# Shaping a minibinder for the nucleoside diphosphate kinase regulator

An aspartate sits in a loop of the nucleoside diphosphate kinase regulator, the target here, facing a lysine and an arginine from a 78-residue minibinder. The rest of the site takes in nearby loops, a strand and helical segments. Every structure and binding effect described here comes from computation, with nothing measured.

Target: MATLPSIIINRLDAERLERLIDRVAATDRQVAEQLEDELERAEVVEPHEVPADIVSMNSRVEFTDLTRQQTLMRTLVYPHALPGQQDGLSVLAPLGAALLGLKVGSLIEWRLPDGSLHEVRIEALHYQPESAGDLHR

Starting binder: HYEDLSPEEKREIYRQEFMAVLEELLKIVEKLMKEGNVSEEQAKEFLKFAAQLYEQEISPAIAFVILYEYMKERFPGV

Modelled complex:
Amino acid sequence: MATLPSIIINRLDAERLERLIDRVAATDRQVAEQLEDELERAEVVEPHEVPADIVSMNSRVEFTDLTRQQTLMRTLVYPHALPGQQDGLSVLAPLGAALLGLKVGSLIEWRLPDGSLHEVRIEALHYQPESAGDLHR
Amino acid sequence: HYEDLSPEEKREIYRQEFMAVLEELLKIVEKLMKEGNVSEEQAKEFLKFAAQLYEQEISPAIAFVILYEYMKERFPGV
């Protein structure tokens, strides 16, 4: 479970994440390295090539935290979009980083800051910019 | 050392570090409120955003940067 399946990220978000990682690295090297590792294992595709069942940035994702027995719906966002977005989940949050680029139906583990492991299953996407034709988001 | 701590001890360290970040930033917010540069409503929105970051378990160092940038964008004199 330490090795995660490959993820799919569109080229625009790969570029945005590289810039975000650079800004974060001076502040928290562990967070930057974790995001770098995710980006390195990613298959980078053009926005129109992202499969419709892939969690992308600005996707509205339904997922179940199996450890807490709780189903949630969140929009995965960059930090600048988080203020005023009540259903927002930052890509800099451990859970947000773990969901990025995964397929609906995936079962993954993520490690909380307290060291505990939680299991999450991705149930559905209720919005994905790429499949909605919002290729600039 | 850190890795030997229990989950409960690690959660308490996270809470303490996050609260230390927030307390430092609140000194700035309170100063700006006394100067008339930040309203009570603006301070409530700042705290709501800080609570959102805490609930998402964002690292305290990253939370400091995010909250400080929020202040620079919205609060005069930061």
């Amino acid at each position: 479970m330490a090795t995660l399946p490959s993820i799919i990220i569109n080229r625009l978000d790969a570029e945005r994440l590289e810039r975000l990682i650079d800004r974060v690295a001076a502040t928290d090297r562990q967070v930057a390295e974790q995001l770098e590792d995710e980006l390195e294992r990613a298959e980078v595709v053009e926005p129109h090539e992202v499969p419709a069942d892939i969690v992308s940035m600005n996707s509205r994702v339904e997922f179940t935290d199996l450890t807490r027995q709780q189903t949630l719906m969140r929009t995965l966002v960059y930090p600048h979009a988080l203020p005023g977005q009540q259903d927002g989940l930052s890509v800099l949050a451990p859970l947000g980083a773990a969901l990025l680029g995964l397929k609906v139906g995936s079962l993954i583990e993520w490690r909380l800051p307290d060291g505990s492991l939680h299991e999450v299953r991705i149930e559905a996407l209720h919005y994905q910019p790429e499949s909605a034709g919002d290729l600039h988001r | 050392h850190y890795e030997d701590l229990s989950p409960e001890e690690k959660r308490e360290i996270y809470r303490q570090e996050f609260m230390a970040v927030l307390e430092e930033l609140l000194k700035i917010v309170e100063k700006l409120m006394k100067e008339g540069n930040v309203s009570e409503e603006q301070a409530k929105e700042f705290l709501k955003f800080a609570a959102q970051l805490y609930e998402q378990e964002i690292s305290p160092a990253i939370a400091f940067v995010i909250l400080y940038e929020y202040m620079k964008e919205r609060f005069p004199g930061v």

Each variant is compared with the parent sequence, the best design up to that point. Mutations are always in the binder.

## p.Gln52Asn + p.Gln56Glu + p.Ile58Arg

In binder helix 2, Gln52 touches target Leu82 and hydrogen-bonds to the Gln85 backbone, while Gln56 touches Leu89 and bonds to the Gly88 and Ser90 backbone. The binder's loop residue Ile58 meets target Ala93. What happens when all three change?

Predicted binding is far weaker, and the model finds no reliable placement. Lost hydrogen bonds or poorly accommodated charges could be responsible, but the mutations cannot be judged separately.

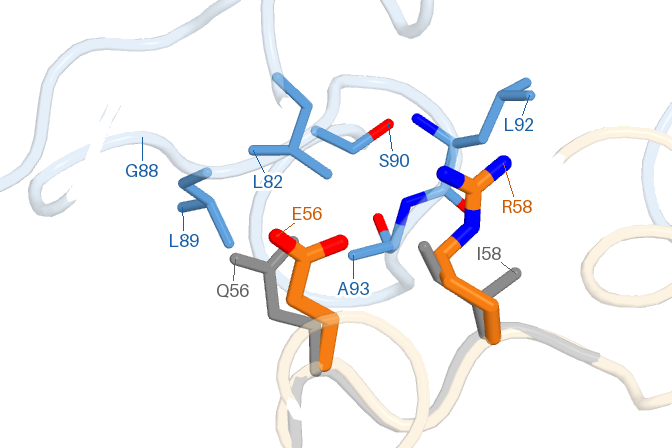
p.Gln56Glu and p.Ile58Arg overlaid on the parent's pose near target Gly88, Ser90 and Ala93, with old side chains gray, new ones orange and target residues blue. Only one of the repeated predictions is pictured each time, with dashes for its possible hydrogen bonds; a bond that most other predictions lack is treated as absent in the text.

## p.Val65Met

Val65, in binder helix 3, rests against target Thr27. How does a longer, flexible side chain fare?

Computed binding goes up, and this variant becomes the parent sequence. Met65 still meets Thr27, while binder Tyr14 gains contact with target Pro113, and binder Ile62 with Leu92. Methionine may let the surfaces settle together more closely.

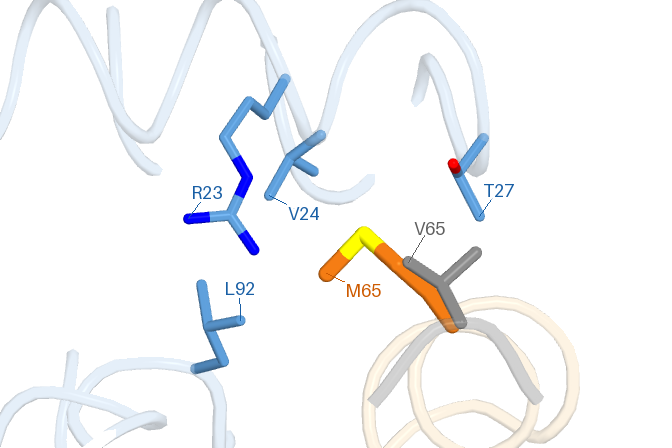
p.Val65Met beside target Arg23, Val24, Thr27 and Leu92.

## p.Lys10Asp + p.Phe49Val + p.Ile62Leu

Binder Lys10 touches target Asp114, Phe49 covers Leu82 and Pro83, and Ile62 lies among Val24, Thr27, Asp28, Val31 and Leu92. What does replacing all three do?

The variant is predicted to bind more weakly. Val49 loses Leu82, which binder Leu53 picks up, and Leu62 loses Leu92. Binder Tyr2 drops its hydrogen bond to the target's Pro113 backbone. Asp10 also puts like charges together at Asp114, so several causes are plausible.

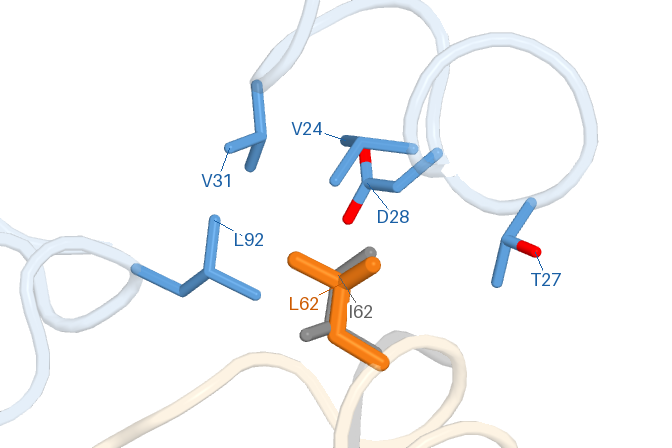
p.Ile62Leu among target Val24, Thr27, Asp28, Val31 and Leu92.

## p.Ile58Val

Binder Ile58 leans on target Ala93. Does trimming one carbon matter?

Predicted binding is essentially unchanged, and the parent sequence stays. Valine still reaches Ala93, suggesting that the extra carbon contributes little.

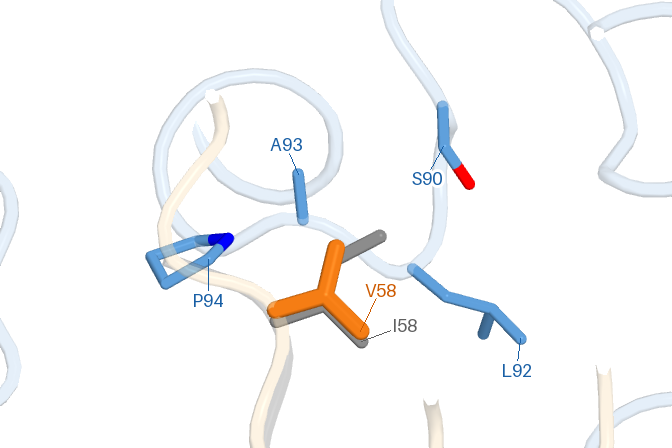
p.Ile58Val near target Leu92, Ala93 and Pro94.

## p.Ile62Val

Binder Ile62, in helix 3, contacts target Val24, Thr27, Asp28, Val31 and Leu92. What does the same trim do here?

This variant is predicted to bind more tightly and becomes the parent sequence. Val62 keeps Asp28, Val31 and Leu92 but gives up Val24 and Thr27, and binder Met65 now reaches target Arg23. A compact nonpolar side chain may seat the helix better, even while touching less itself.

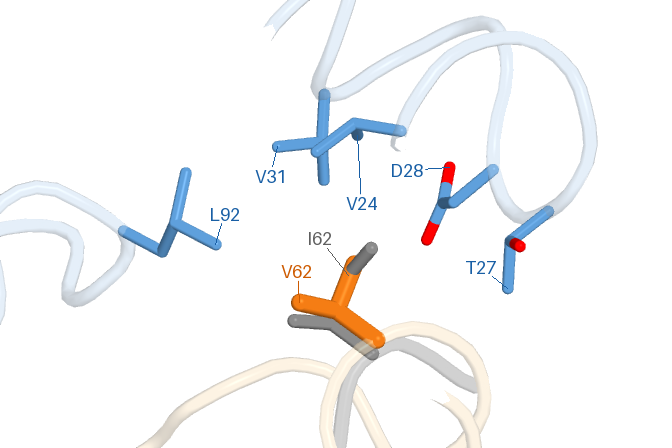
p.Ile62Val with target Val24, Thr27, Asp28, Val31 and Leu92.

## p.Gln52Ser + p.Gln56Leu + p.Met65Tyr

Binder Gln52 and Gln56 bond to the target backbone at Gln85, Gly88 and Ser90, while Met65 now lies against Arg23 and Val24. How do serine, leucine and tyrosine compare?

Computed binding goes down sharply, with no dependable bound arrangement. Serine is short, leucine's side chain cannot hydrogen-bond, and tyrosine is bulky. Any of these could contribute.

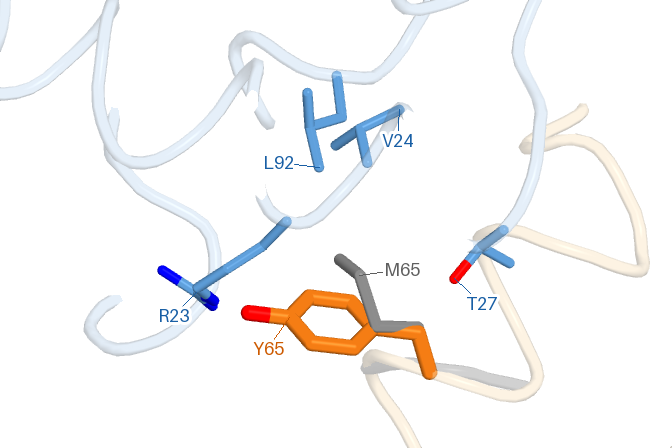
p.Met65Tyr overlaid on the parent's pose beside target Arg23, Val24 and Thr27.

## p.Pro7Arg

Pro7, in binder helix 1, touches target Asp114. What does a positive charge do beside this acid?

Predicted binding hardly moves, so proline stays. Arg7 touches Asp114 and Ser116 but forms no salt bridge. With binder Lys10 and Arg11 already nearby, more positive charge may offer little.

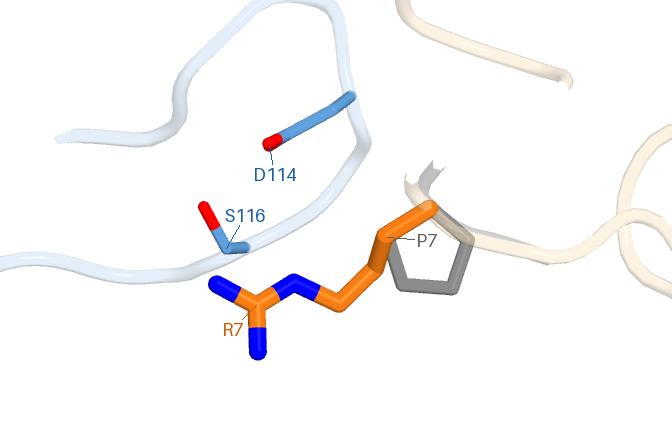
p.Pro7Arg near target Asp114 and Ser116.

## p.Phe49Arg

The ring of Phe49, in binder helix 2, covers target Leu82 and Pro83. Can arginine take its place?

The variant is predicted to bind much more weakly. Arg49 retains only Pro83, which binder Arg74 also reaches. Binder Gln52 loses its bond to the Gln85 backbone, and Met65 loses Arg23. A charged chain is probably a poor cover for this nonpolar patch, and the disturbance seems to spread.

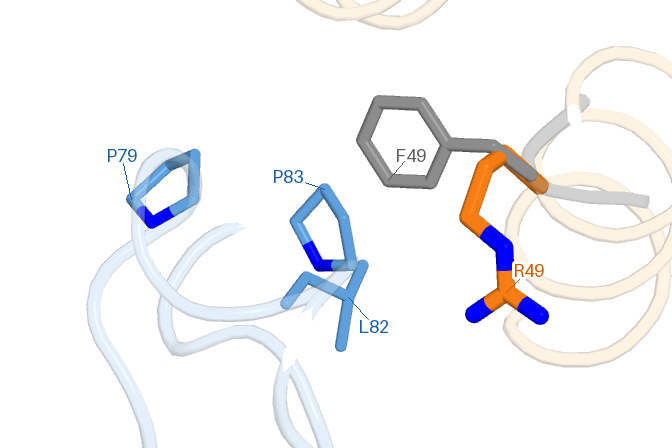
p.Phe49Arg beside target Pro79, Leu82 and Pro83.

## p.Gln56Leu

Binder Gln56 touches target Leu89 and bonds to the backbone of Gly88 and Ser90. What does leucine do on its own?

Predicted binding is weaker. Leu56 contacts Leu82 and Leu89, but the hydrogen bonds are gone. Nonpolar contact apparently cannot replace an amide that pairs with the strand's backbone. The loss is smaller than when p.Gln52Ser + p.Met65Tyr accompanied it, implicating at least one of those too.

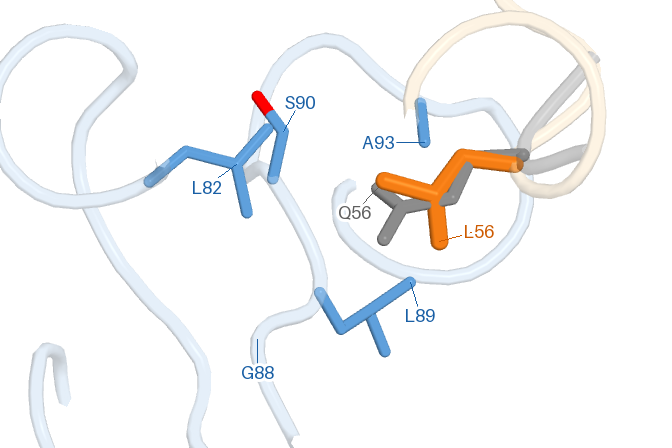
p.Gln56Leu near target Leu82, Gly88, Leu89 and Ser90.

## p.Met65Thr

Binder Met65 stretches toward target Arg23 and Val24. How does a short, polar residue compare?

Computed binding goes down. Thr65 hydrogen-bonds to target Thr27 but leaves Arg23 and Val24. Since methionine also outperformed valine, reach and flexibility probably matter more here than this new bond.

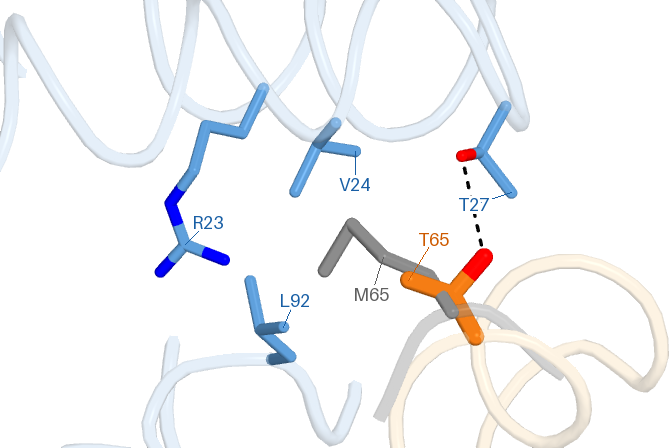
p.Met65Thr with target Arg23, Val24 and Thr27.

## p.Glu57Asp

Glu57, in a binder loop, forms a salt bridge with target Arg68 and touches Leu112 and Pro113. What follows from shortening it?

Predicted binding stays about level, and the parent sequence is kept. Asp57 touches Pro94 and Pro113 without bridging to Arg68. The bridge may be worth little, as is common when water competes for both charges.

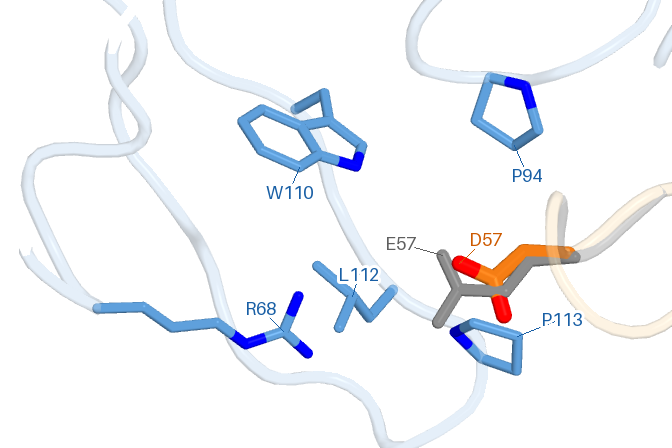
p.Glu57Asp near target Arg68, Pro94, Leu112 and Pro113.

## p.Ala61Arg

Ala61, in binder helix 3, sits against target Thr27. What difference does a long, basic side chain make?

There is no appreciable change in computed binding, so alanine remains. Arg61 touches Thr27 and Asp28 without forming a salt bridge. The position seems to have spare room but offers little reward for filling it.

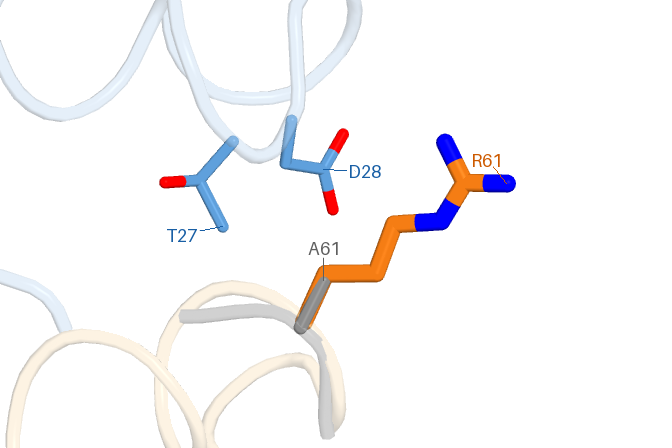
p.Ala61Arg beside target Thr27 and Asp28.

## p.Val62Glu

Binder Val62 nestles against target Asp28, Val31 and Leu92. How does glutamate fare in this space?

Predicted binding is far weaker. Glu62 trades those partners for Val24 and Thr27, and binder Met65 loses Arg23 and Val24. A negative charge among nonpolar groups and beside Asp28 probably pushes the helix out of position.

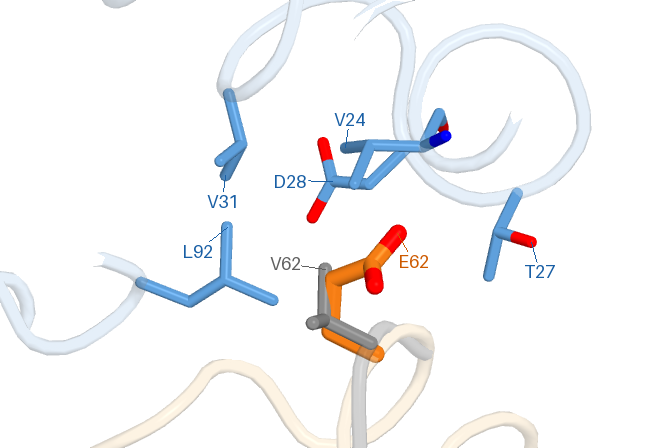
p.Val62Glu among target Val24, Thr27, Asp28, Val31 and Leu92.

## p.Gln52Arg + p.Glu57Gly + p.Glu69Asp

Binder Gln52 touches target Leu82 and bonds to the Gln85 backbone, Glu57 bridges to Arg68, and Glu69, in helix 3, has no lasting target partner. What is the net effect of changing them together?

Computed binding goes up, and all three mutations enter the parent sequence. Arg52 bonds to the backbone of both Leu82 and Gln85, and Asp69 forms a salt bridge with target Arg23. Gly57 only grazes Pro94 and Pro113, while binder Arg74 reaches Pro83. The new polar links may outweigh the lost bridge, though no single mutation can take the credit.

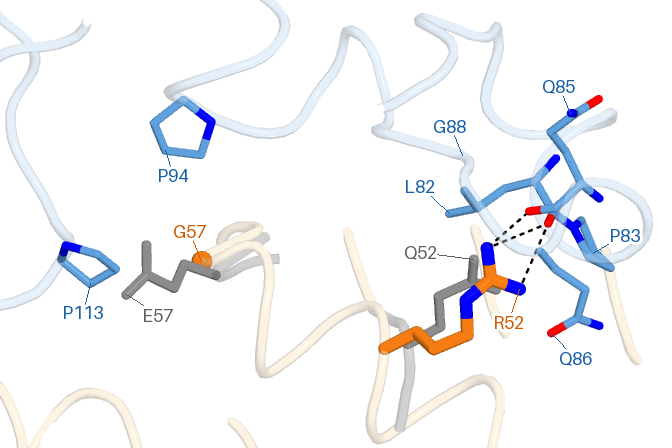
p.Gln52Arg and p.Glu57Gly with target Leu82, Gln85, Pro94 and Pro113.

## p.Arg52Lys + p.Ala61Asn + p.Tyr70Phe

Binder Arg52 bonds to the target backbone at Leu82 and Gln85, Ala61 now meets Thr27 and Asp28, and Tyr70 rests on Pro83. How does this trio of replacements compare?

Predicted binding is much the same, and the parent sequence stands. Lys52 bonds to the Gln85 and Gln86 backbone, Asn61 hydrogen-bonds with Thr27, and Phe70 keeps Pro83. Binder Met65 gains Thr27 and Ile66 gains Leu92, while Arg74 loses Pro83. Similar chemistry may be doing similar work, or gains and losses may cancel.

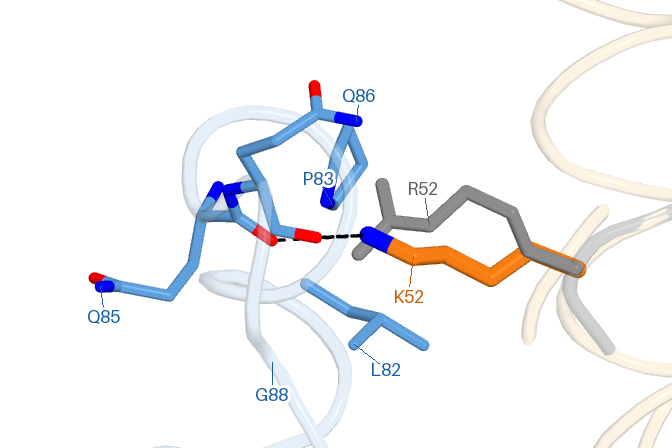
p.Arg52Lys near target Leu82, Gln85 and Gln86.

## p.Arg11Leu

Arg11, in binder helix 1, lies against target Asp114 and forms a salt bridge with it. What happens without the charge?

Computed binding holds roughly steady, and arginine is retained. Leu11 still touches Asp114, which suggests that the bridge itself adds little.

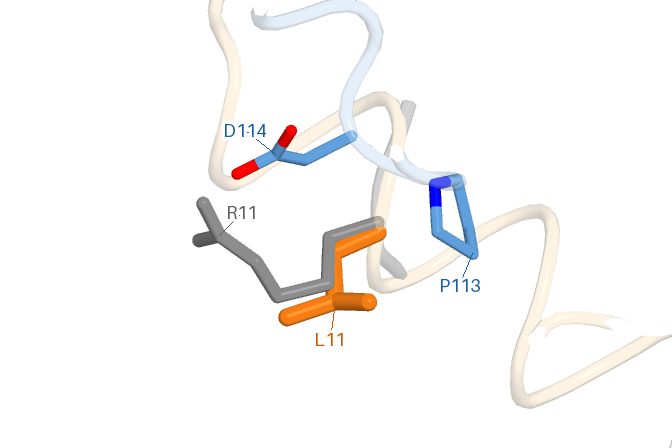
p.Arg11Leu beside target Pro113 and Asp114.

## p.Pro7Arg + p.Gln56Ile + p.Ala61Tyr

Binder Pro7 touches target Asp114, Gln56 bonds to the Gly88 and Ser90 backbone, and Ala61 meets Thr27 and Asp28. Where does this combination lead?

The variant is predicted to bind more weakly and is set aside. Arg7 now bridges to Asp114, Tyr61 keeps alanine's partners, and binder Ile58 gains Leu92. Ile56 touches Leu89 and Ala93 without hydrogen bonds. Given the leucine result, position 56 is the likeliest cause, although it is not isolated here.

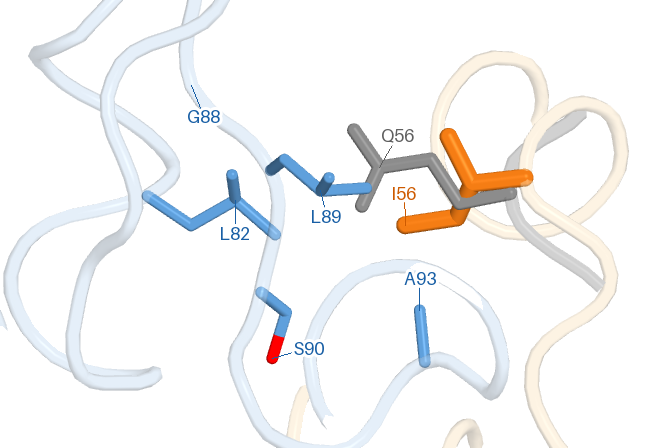
p.Gln56Ile near target Gly88, Leu89, Ser90 and Ala93.

## What this target wants from a binder

The best design carries p.Gln52Arg + p.Glu57Gly + p.Ile62Val + p.Val65Met + p.Glu69Asp. It is predicted to bind far more tightly than the starting binder, with a confidently modelled interface.

Final binder: HYEDLSPEEKREIYRQEFMAVLEELLKIVEKLMKEGNVSEEQAKEFLKFAARLYEQGISPAVAFMILYDYMKERFPGV

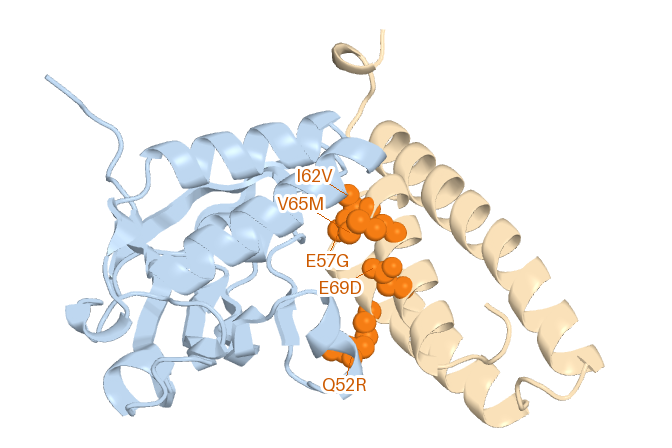
The final complex, with the target pale blue, the binder pale orange and side chains that differ from the start as orange spheres.

In binder helix 2, the predictions favor a large nonpolar residue, Phe49, over target Leu82 and Pro83, and the amide of Gln56 against the Gly88 and Ser90 backbone. In helix 3, they favor compact Val62 beside target Val31 and Leu92, and long, flexible Met65 toward Arg23 and Val24.

A long hydrogen-bond donor at binder position 52 and an aspartate at 69, facing target Arg23, also look suitable, though the evidence comes only from combined mutations. Binder positions 7, 11, 57, 58 and 61 tolerate the single changes tried, and the salt bridges to target Asp114 and Arg68 appear dispensable.

The predictions argue against arginine at binder position 49, glutamate at 62, a short side chain at 65, and trading the hydrogen bonds at 56 for nonpolar contact.